Target, a DUF1659 domain-containing protein from Secundilactobacillus: MNNLWKKTTLTVILHDEISDKPVKKSYGNVIQGFSTDAVDTFAQGLATLTGLTLDHVEATNVSTMAEI

Starting antibody Fv: VH: QVQLVQSGAEVKKPGASVKVSCKASGYTFTVYFISWVRQAPGQGIEWMGWIIPNIGLINYAQKVQGRVTMTTDRSTSTAYMDLRSLRSDDTAVYYCARSSLVRDGGVIELDPLAVWGQGTTVTVSS VL: DVVMTQSPLSLPVTLGQPASISCRSSQSLLTSNGHDEFNWFQQRPGQSPRRLIYKASSRASGVPDRFSGSGSGTDFTLKISRVEAEDVGFYYCMQDSLDTYTFGGGTKVEIK

Computed backbone of the complex, before any changes:
């Protein structure tokens, strides 16, 4: 049985200090071997430019388990 | 020096699809994204979405969600915008533009839409 | 959703005279970095847009110093100190947040 990568989704978890509620933003089409430094730069930039606080980033991987 | 060169003009019928390319030249190792916008004749500028090629993140504008696919080919440094189920009100000049996030002394700053492609005219008519 | 409102929609100008364009945002654009997520773009007839001003008041590379941006929060102004023939075209304001971009409706500048 082969574990064939299909896709990765990144979810940026932010906090709105005014409403005291979480804000989630999900992005698809993430490449294999993405740079964690680049993702950190993007996530911190998103938080600063939207006026939200960065909590963390989650990666969700989907793979197809297939046999011939 | 970064340049963005787009594919040539297209004429399509309603219900067809169009795929516009945007080839980047020049080097960068910052986080950058290719945004797609369009401008209907005599109208203002409408944002369609962006893609970050070196991470693969995508964000589509809500108005075009479901009809647009943005992709990249990293081996050719080319971004693509594929718009499906074309309507006459999709007639526009389509532009790609590049933004980047710059990390300077621990501060992250956006350098928004600094470089633009030359535009691709797409005409949708019966 | 952020709404960007420009005025005037049409601005006839005289060569060598000053010109001013206003843009109002429906929400404050001031970020936690202390900068505004606000930009000005120029589009000459038949050309792609080009960036003039970013962060409300910073001139982009290669932009003449006759262009200046001011304002913060919700009200922003682009000024041309002495209009030249090459300044004819459309001017657009834009907000950016990495989440979405929103352009103003545009201001047509033409020589009267």
């Amino acid at each position: 049985m082969n574990n064939l990568w299909k896709k990765t989704t990144l979810t940026v978890i932010l906090h709105d200090e005014i409403s005291d509620k979480p804000v989630k933003k999900s992005y698809g089409n993430v490449i294999q071997g993405f740079s964690t430094d680049a993702v950190d730069t993007f996530a911190q930039g998103l938080a600063t430019l939207t006026g939200l606080t960065l909590d963390h980033v989650e990666a969700t991987n989907v793979s197809t388990m297939a046999e011939i | 020096q970064v340049q963005l060169v787009q594919s040539g003009a297209e004429v399509k019928k309603p219900g067809a699809s169009v795929k516009v390319s945007c080839k980047a030249s020049g080097y960068t190792f910052t986080v950058y994204f290719i945004s797609w916008v369009r401008q209907a004749p005599g109208q203002g500028i409408e944002w369609m979405g962006w893609i970050i090629p070196n991470i693969g993140l995508i964000n589509y504008a809500q108005k075009v969600q479901g009809r647009v696919t943005m992709t990249t080919d990293r081996s050719t440094s080319t971004a693509y915008m594929d718009l499906r189920s074309l309507r006459s009100d999709d007639t526009a000049v389509y532009y790609c533009a590049r933004s980047s996030l710059v990390r300077d002394g621990g501060v992250i700053e956006l350098d928004p839409l600094a470089v633009w492609g030359q535009g691709t005219t797409v005409t949708v008519s019966s | 959703d952020v709404v960007m409102t420009q005025s005037p929609l049409s601005l006839p100008v005289t060569l060598g005279q000053p010109a001013s364009i206003s843009c109002r945002s429906s929400q404050s654009l001031l970020t936690s970095n202390g900068h505004d997520e606000f930009n000005w773009f120029q589009q000459r007839p038949g050309q792609s847009p080009r960036r003039l001003i970013y962060k409300a008041s910073s001139r982009a590379s290669g932009v003449p110093d006759r262009f200046s941006g001011s304002g913060s929060g919700t009200d922003f102004t682009l000024k041309i100190s002495r209009v030249e023939a090459e300044d004819v075209g459309f001017y657009y304001c834009m907000q950016d947040s990495l989440d979405t971009y929103t352009f103003g409706g545009g201001t047509k500048v033409e020589i009267k």

The site combined a helical stretch of the target, including Ala38, Thr41, Phe42 and Leu49, with strand residues Lys25 and Tyr27 and the loop from Gly28 to Ile31. Numbering runs sequentially along each chain, and antibody residues are labelled heavy-chain or light-chain. All structures and binding effects here came from computation, not experiment. Each variant was compared with the parent sequence, meaning the best design up to that point.

The first variant changed heavy-chain Leu101 to Ile and light-chain Ser32 to Val. The leucine had rested on target Thr41 and Phe42, while the serine grazed Thr48. The pair was predicted to impair binding. No reliable complex emerged, so neither substitution could be singled out.

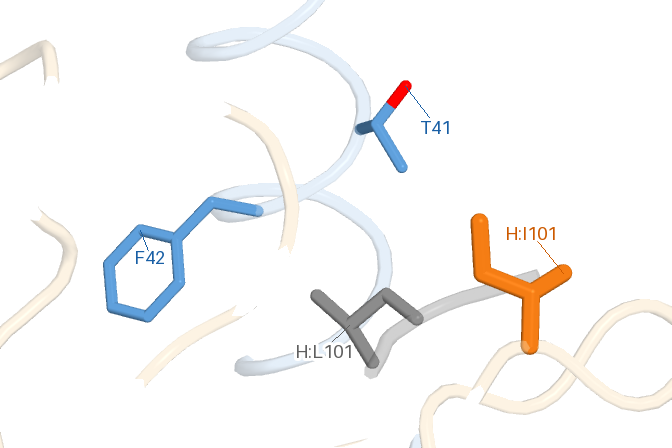
Heavy-chain Leu101 to Ile, overlaid on the parent pose by target Thr41 and Phe42, with the old side chain gray, the new one orange and target residues blue. Here and below, any dashes link polar atoms that lie close in one sampled model; the description keeps to bonds found in a majority of the models.

Next came heavy-chain Gly56 to Tyr, heavy-chain Leu101 to Met and light-chain Ser32 to Leu. Gly56 had lain lightly against the target's Gly28 to Ile31 loop. This variant was predicted to bind far more weakly, and its placement was uncertain. A tyrosine ring may have been too much for a spot so near the loop.

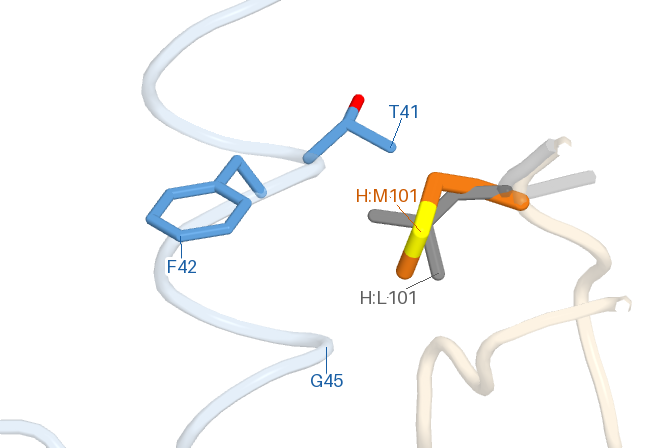
Heavy-chain Leu101 to Met, overlaid on the parent pose near target Thr41, Phe42 and Gly45.

Heavy-chain Asn54 to Lys was paired with heavy-chain Ile58 to Val. The asparagine had brushed target Ile31, and the isoleucine had leaned on Asn29. The pair came out ahead in the prediction and entered the parent sequence. Val58 kept its contact, and Lys54 skimmed target Ile31, Ser35 and Ala38. Hydrogen bonds appeared from the heavy-chain Gly56 backbone to target Asn29 and from light-chain Asp99 to Tyr27, although heavy-chain Arg103 lost its salt bridge to Asp40. Better seating along the loop may explain the gain.

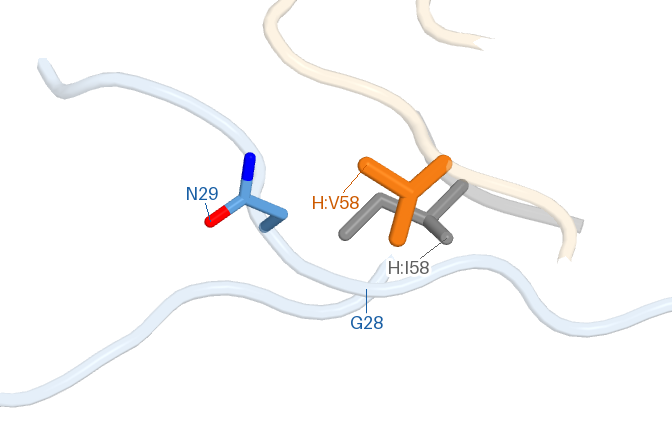
Heavy-chain Ile58 to Val beside target Gly28 and Asn29.

Another variant took heavy-chain Ile55 to Ser and light-chain Thr31 to Arg. Ile55 had packed against target Ala38 and Val39 and shared a backbone hydrogen bond with Ile31; the threonine had touched Leu49. These changes were expected to hurt. The arginine still reached Leu49 and the serine kept the backbone bond, but its side-chain packing vanished, suggesting that nonpolar bulk mattered there.

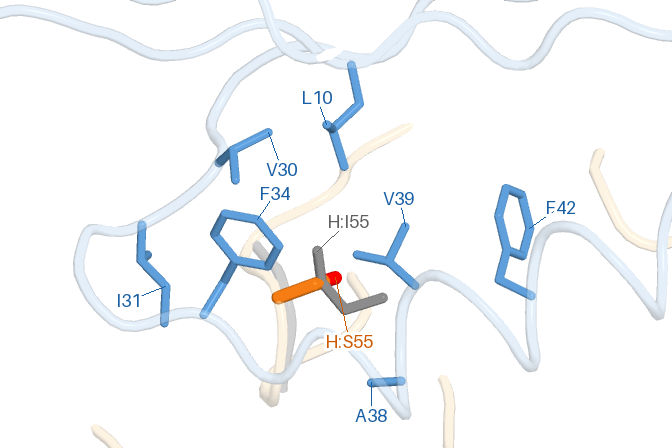
Heavy-chain Ile55 to Ser among target Ile31, Ala38, Val39 and Phe42.

Heavy-chain Lys54 to Gly and light-chain Thr31 to Ser shortened residues that had met the target near Ala38 and at Leu49, respectively. Together they were predicted to diminish binding sharply. The model gave no dependable pose. Added loop flexibility or the loss of threonine's methyl group could have contributed.

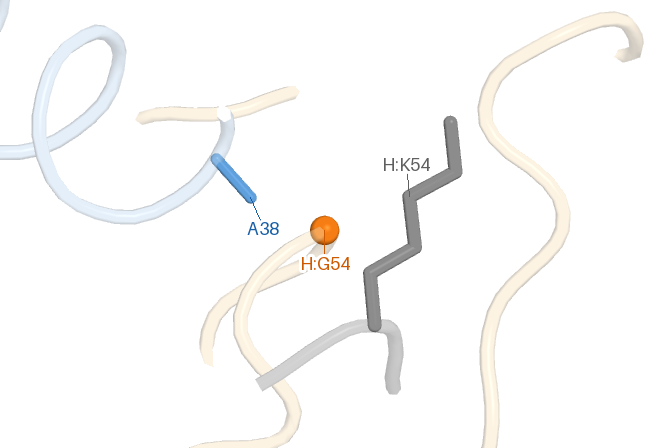
Heavy-chain Lys54 to Gly near target Ala38.

Heavy-chain Pro53 to Leu, heavy-chain Leu57 to His and light-chain Asp99 to Ile followed. Pro53 had grazed target Ile31, Leu57 had nestled among Leu10, Tyr27, Val30 and Phe42, and Asp99 had formed a salt bridge with Lys25 and a hydrogen bond with Tyr27. The variant came out behind in the prediction. Leu53 made no steady contact. His57 hydrogen-bonded to the target's Gly28 backbone but kept only Tyr27 from the old cluster, and Ile99 turned to Leu49. Losing both hydrophobic packing and a charge pair probably outweighed the new contacts.

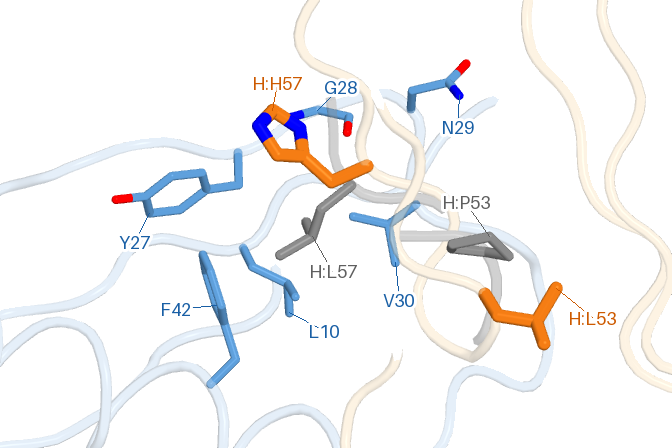
Heavy-chain Leu57 to His and Pro53 to Leu, with target Tyr27, Gly28, Val30 and Phe42.

The next set was heavy-chain Val31 to Ile, heavy-chain Leu101 to Ile and light-chain Ser97 to Lys. Val31 had contacted target Ala38 and Thr41, Leu101 had covered Thr41 and Phe42, and Ser97 had brushed Leu46 and Leu49. Binding was predicted to be weaker. Both isoleucines kept the old partners and Lys97 reached target Thr50, but light-chain Leu98 slipped off Gly45 and Leu46, hinting at a poorer fit along the helix.

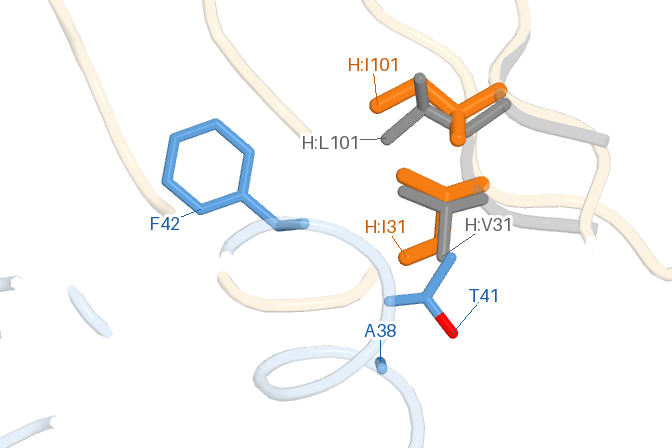
Heavy-chain Leu101 to Ile and Val31 to Ile against target Ala38, Thr41 and Phe42.

Heavy-chain Leu101 to Ile was also combined with heavy-chain Gly56 to His, where the glycine backbone had bonded to target Asn29. This was predicted to impair binding severely. His56 bonded to the Asn29 backbone and touched Ile31, while heavy-chain Ile55 left target Ala38 and heavy-chain Ile108 left Thr41 and Gly45. Ile101 had also appeared in milder losses, so a side chain at position 56 was a plausible cause of the disruption.

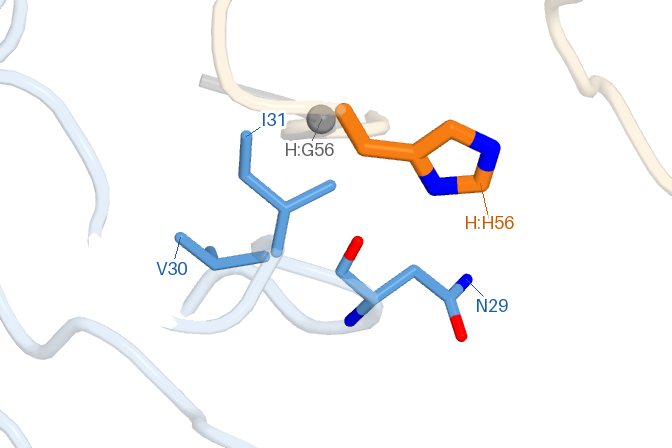
Heavy-chain Gly56 to His beside target Asn29, Val30 and Ile31.

Light-chain Leu98 to Gly, made alone, removed a side chain that had spanned target Phe42, Gly45, Leu46 and Leu49. The variant fell far behind in the prediction, with no trustworthy pose. In this parent sequence, the leucine apparently supplied hydrophobic coverage that nothing else replaced.

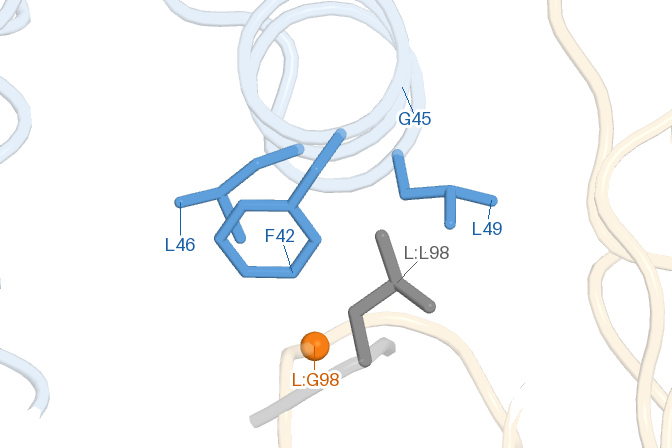
Light-chain Leu98 to Gly, overlaid on the parent pose by target Phe42, Gly45, Leu46 and Leu49.

Heavy-chain Gly56 to Ala came with heavy-chain Leu110 to Arg, altering residues that had contacted target Asn29 and Leu49. The pair was expected to hurt badly. The complex could not be placed reliably. A charge against Leu49 was one possible cause, and a loop conformation requiring glycine was another.

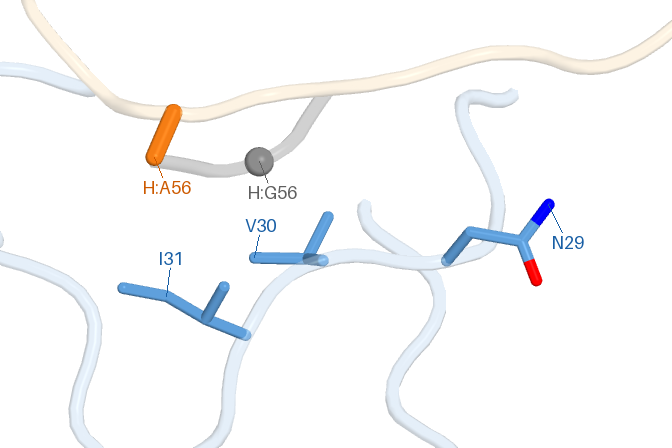
Heavy-chain Gly56 to Ala near target Asn29, Val30 and Ile31.

Heavy-chain Phe33 to Trp, heavy-chain Ile108 to Trp and light-chain Asn33 to His introduced larger rings. The old residues had touched, respectively, target Phe42, the Thr41 to Gly45 stretch, and Thr48. Binding was predicted to be much weaker. Trp108 and His33 made hydrogen bonds to target Gln44 and the Thr48 backbone, but Trp33 and heavy-chain Leu101 both lost Phe42, and light-chain Thr31 and Glu37 lost Leu49. The extra bulk may have pried the antibody off these hydrophobic anchors.

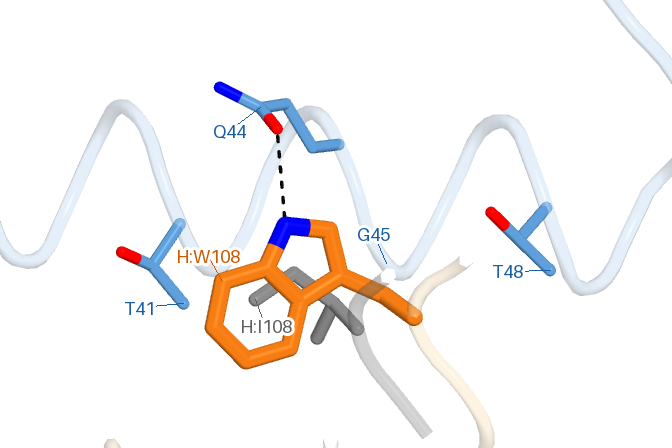
Heavy-chain Ile108 to Trp by target Thr41, Gln44, Gly45 and Thr48.

Light-chain Ser97 to Arg was tested alone, at a position that had only skirted target Leu46 and Leu49. Predicted binding stayed about the same, and the parent sequence was retained. The arginine merely brushed Leu49, apparently finding no useful partner.

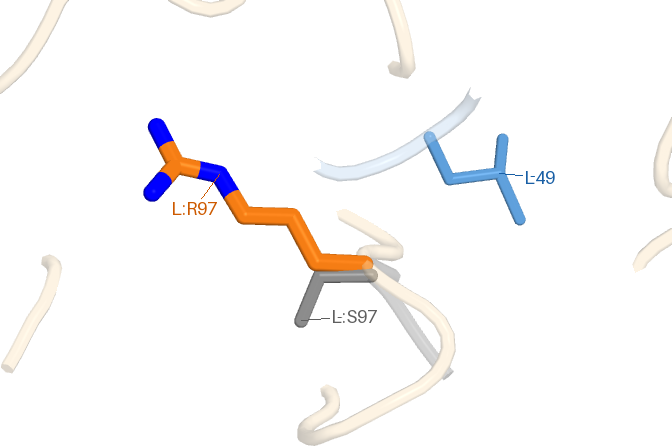
Light-chain Ser97 to Arg near target Leu49.

A further variant combined heavy-chain Val31 to Ser, heavy-chain Leu57 to Met and light-chain Asp99 to Tyr. These positions had engaged target Ala38 and Thr41, the cluster around Tyr27, and Lys25, respectively. It was predicted to diminish binding. Met57 preserved the packing, but Ser31 hardly reached its partners. Tyr99 gave up the salt bridge and lay on the target helix, where light-chain Leu98 lost Gly45, Leu46 and Leu49, so it seemed to displace existing contacts.

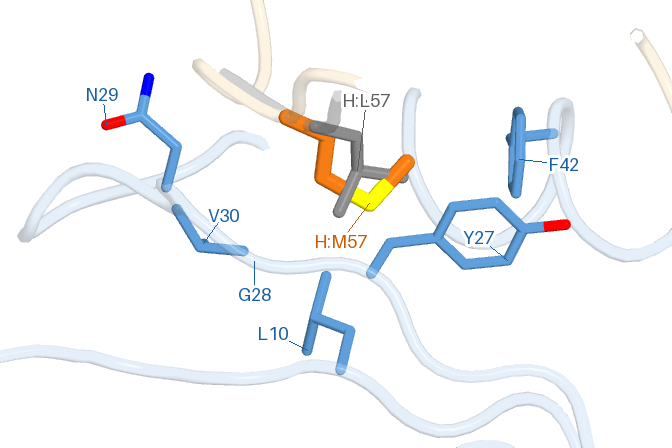
Heavy-chain Leu57 to Met among target Leu10, Tyr27, Val30 and Phe42.

Heavy-chain Pro53 to Met, heavy-chain Leu110 to Asp and light-chain Ser97 to Tyr were then made together. Leu110 had rested on target Leu49, while the others had made only glancing contacts. The variant came out far behind in the prediction and lacked a credible pose. A carboxylate would suit Leu49 poorly, though its effect was not isolated.

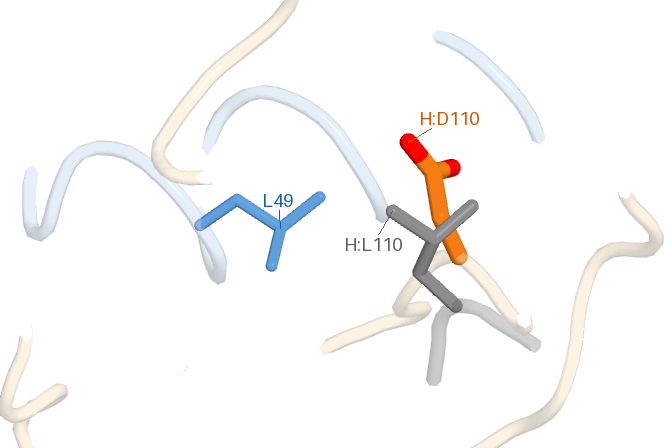
Heavy-chain Leu110 to Asp, overlaid on the parent pose by target Leu49.

Heavy-chain Trp50 to Phe trimmed a ring that had contacted target Tyr27 and Phe42. This was predicted to improve binding and was carried into the parent sequence. Phe50 kept only Phe42, heavy-chain Ile55 gained target Val30, and heavy-chain Arg103 recovered its Asp40 salt bridge. Heavy-chain Leu57 lost target Leu10, and light-chain Asp99 lost its bond to Tyr27. The smaller ring may have eased the fit, but these mixed changes did not clearly explain the gain.

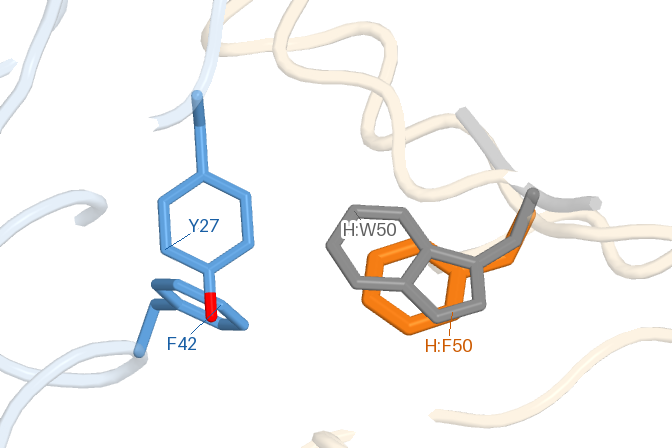
Heavy-chain Trp50 to Phe beside target Tyr27 and Phe42.

Heavy-chain Leu57 to Asp was joined by light-chain Ser97 to Asp and Leu98 to Met. Leu57 had packed against target Tyr27 and Phe42, Ser97 against Leu49, and Leu98 along the helix. The variant was predicted to bind far more weakly, with no well-defined pose. Placing acids against nonpolar surfaces was a likely cost.

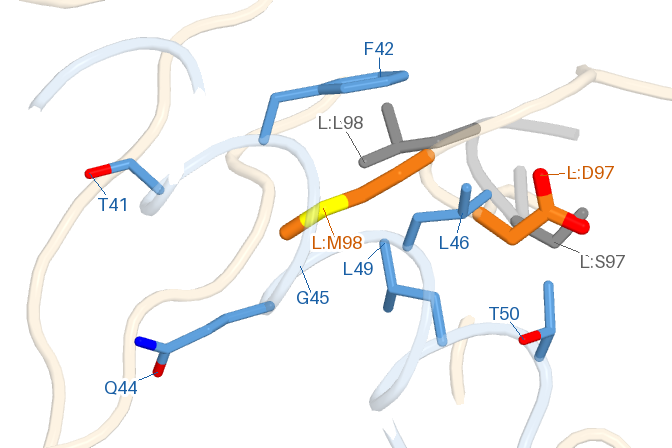
Light-chain Leu98 to Met and Ser97 to Asp, overlaid on the parent pose near target Phe42, Leu46 and Leu49.

In the heavy chain, Ile51 to Pro, Ile55 to Leu and Arg103 to Asn were combined. Ile51 had grazed target Asn29, Ile55 had contacted Val30, Ile31, Ala38 and Val39, and Arg103 had bonded to Asp40 and Thr41. The set was expected to hurt greatly. No convincing complex formed in the model. Proline may have distorted CDR-H2, and the lost salt bridge could have added to the cost.

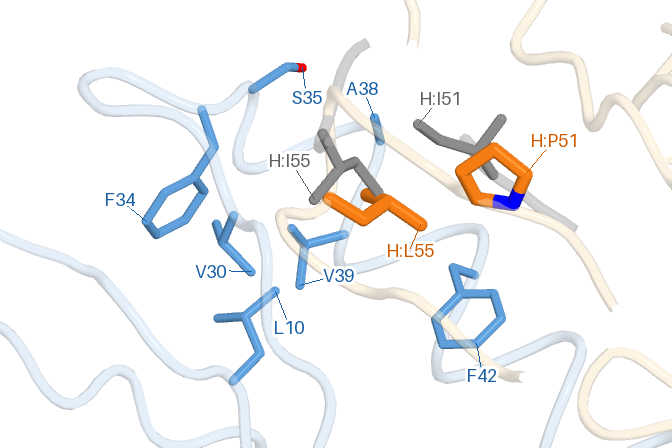
Heavy-chain Ile55 to Leu and Ile51 to Pro, overlaid on the parent pose near target Val30, Ala38 and Val39.

Heavy-chain Leu110 to Phe was combined with light-chain Ser97 to Arg and Leu98 to Gly. All had touched target Leu49, and Leu98 had also covered Phe42, Gly45 and Leu46. The combination was predicted to boost binding and became the parent sequence. Phe110 packed on target Leu49, Gly98 made a backbone-to-backbone hydrogen bond with it, and Arg97 bonded to the Thr50 backbone. Light-chain Asp99 regained target Tyr27, while heavy-chain Phe50 left Phe42. In the earlier Trp50 background, Gly98 alone had been strongly unfavorable and Arg97 neutral, so the gain apparently depended on context. Perhaps glycine let the loop approach the helix end while phenylalanine supplied hydrophobic cover.

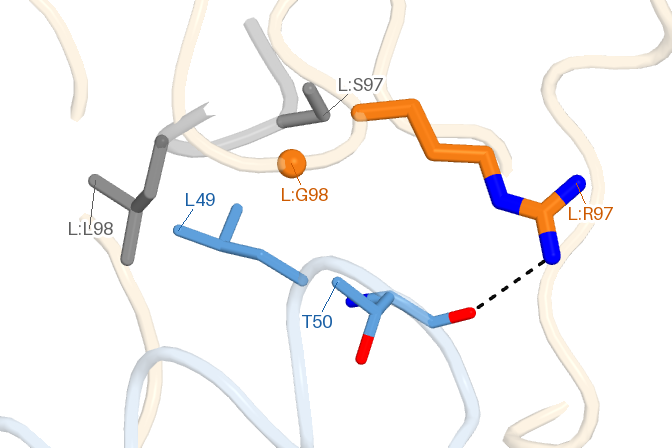
Light-chain Leu98 to Gly and Ser97 to Arg by target Leu49 and Thr50, with the old binder overlaid on the new pose.

That variant was the best overall, with a confidently modelled interface and much tighter predicted binding than the start. It carried heavy-chain Phe50, Lys54, Val58 and Phe110, plus light-chain Arg97 and Gly98.

Final sequence: VH: QVQLVQSGAEVKKPGASVKVSCKASGYTFTVYFISWVRQAPGQGIEWMGFIIPKIGLVNYAQKVQGRVTMTTDRSTSTAYMDLRSLRSDDTAVYYCARSSLVRDGGVIEFDPLAVWGQGTTVTVSS VL: DVVMTQSPLSLPVTLGQPASISCRSSQSLLTSNGHDEFNWFQQRPGQSPRRLIYKASSRASGVPDRFSGSGSGTDFTLKISRVEAEDVGFYYCMQDRGDTYTFGGGTKVEIK

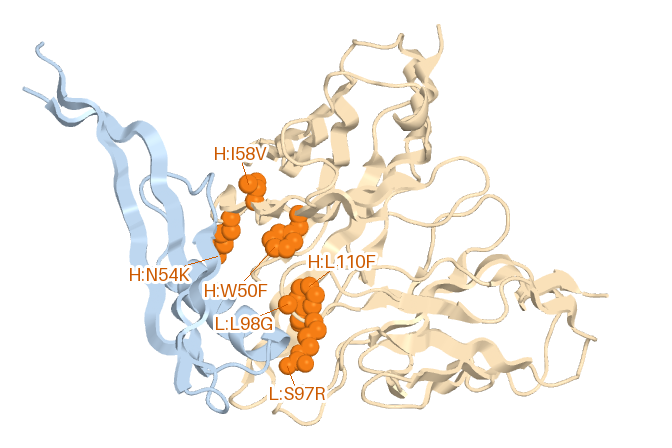
The final complex, with the target pale blue, the binder pale orange and side chains that differ from the start as orange spheres.

For this target, the predictions favored nonpolar side chains around Phe42, supplied by heavy-chain Phe33, Ile52, Leu57 and Leu101, with heavy-chain Val31, Ile55 and Ile108 covering neighboring helix residues. Target Leu49 was best served by a hydrophobic residue at heavy-chain 110, and heavy-chain 50 did better with Phe than Trp. Polar contacts belonged at the edges: backbone bonds from heavy-chain Ile55, Gly56 and Val58 to the target's Gly28 to Ile31 loop, light-chain Asp99 facing target Lys25 and Tyr27, and light-chain Arg97 and Gly98 at the helix end.

The predictions argued against charges at heavy-chain 57 or 110, any side chain at heavy-chain 56, oversized rings along the helix and replacing light-chain Asp99, though all of these were tested only in combinations. Removing light-chain Leu98 was favored only alongside other changes around target Leu49.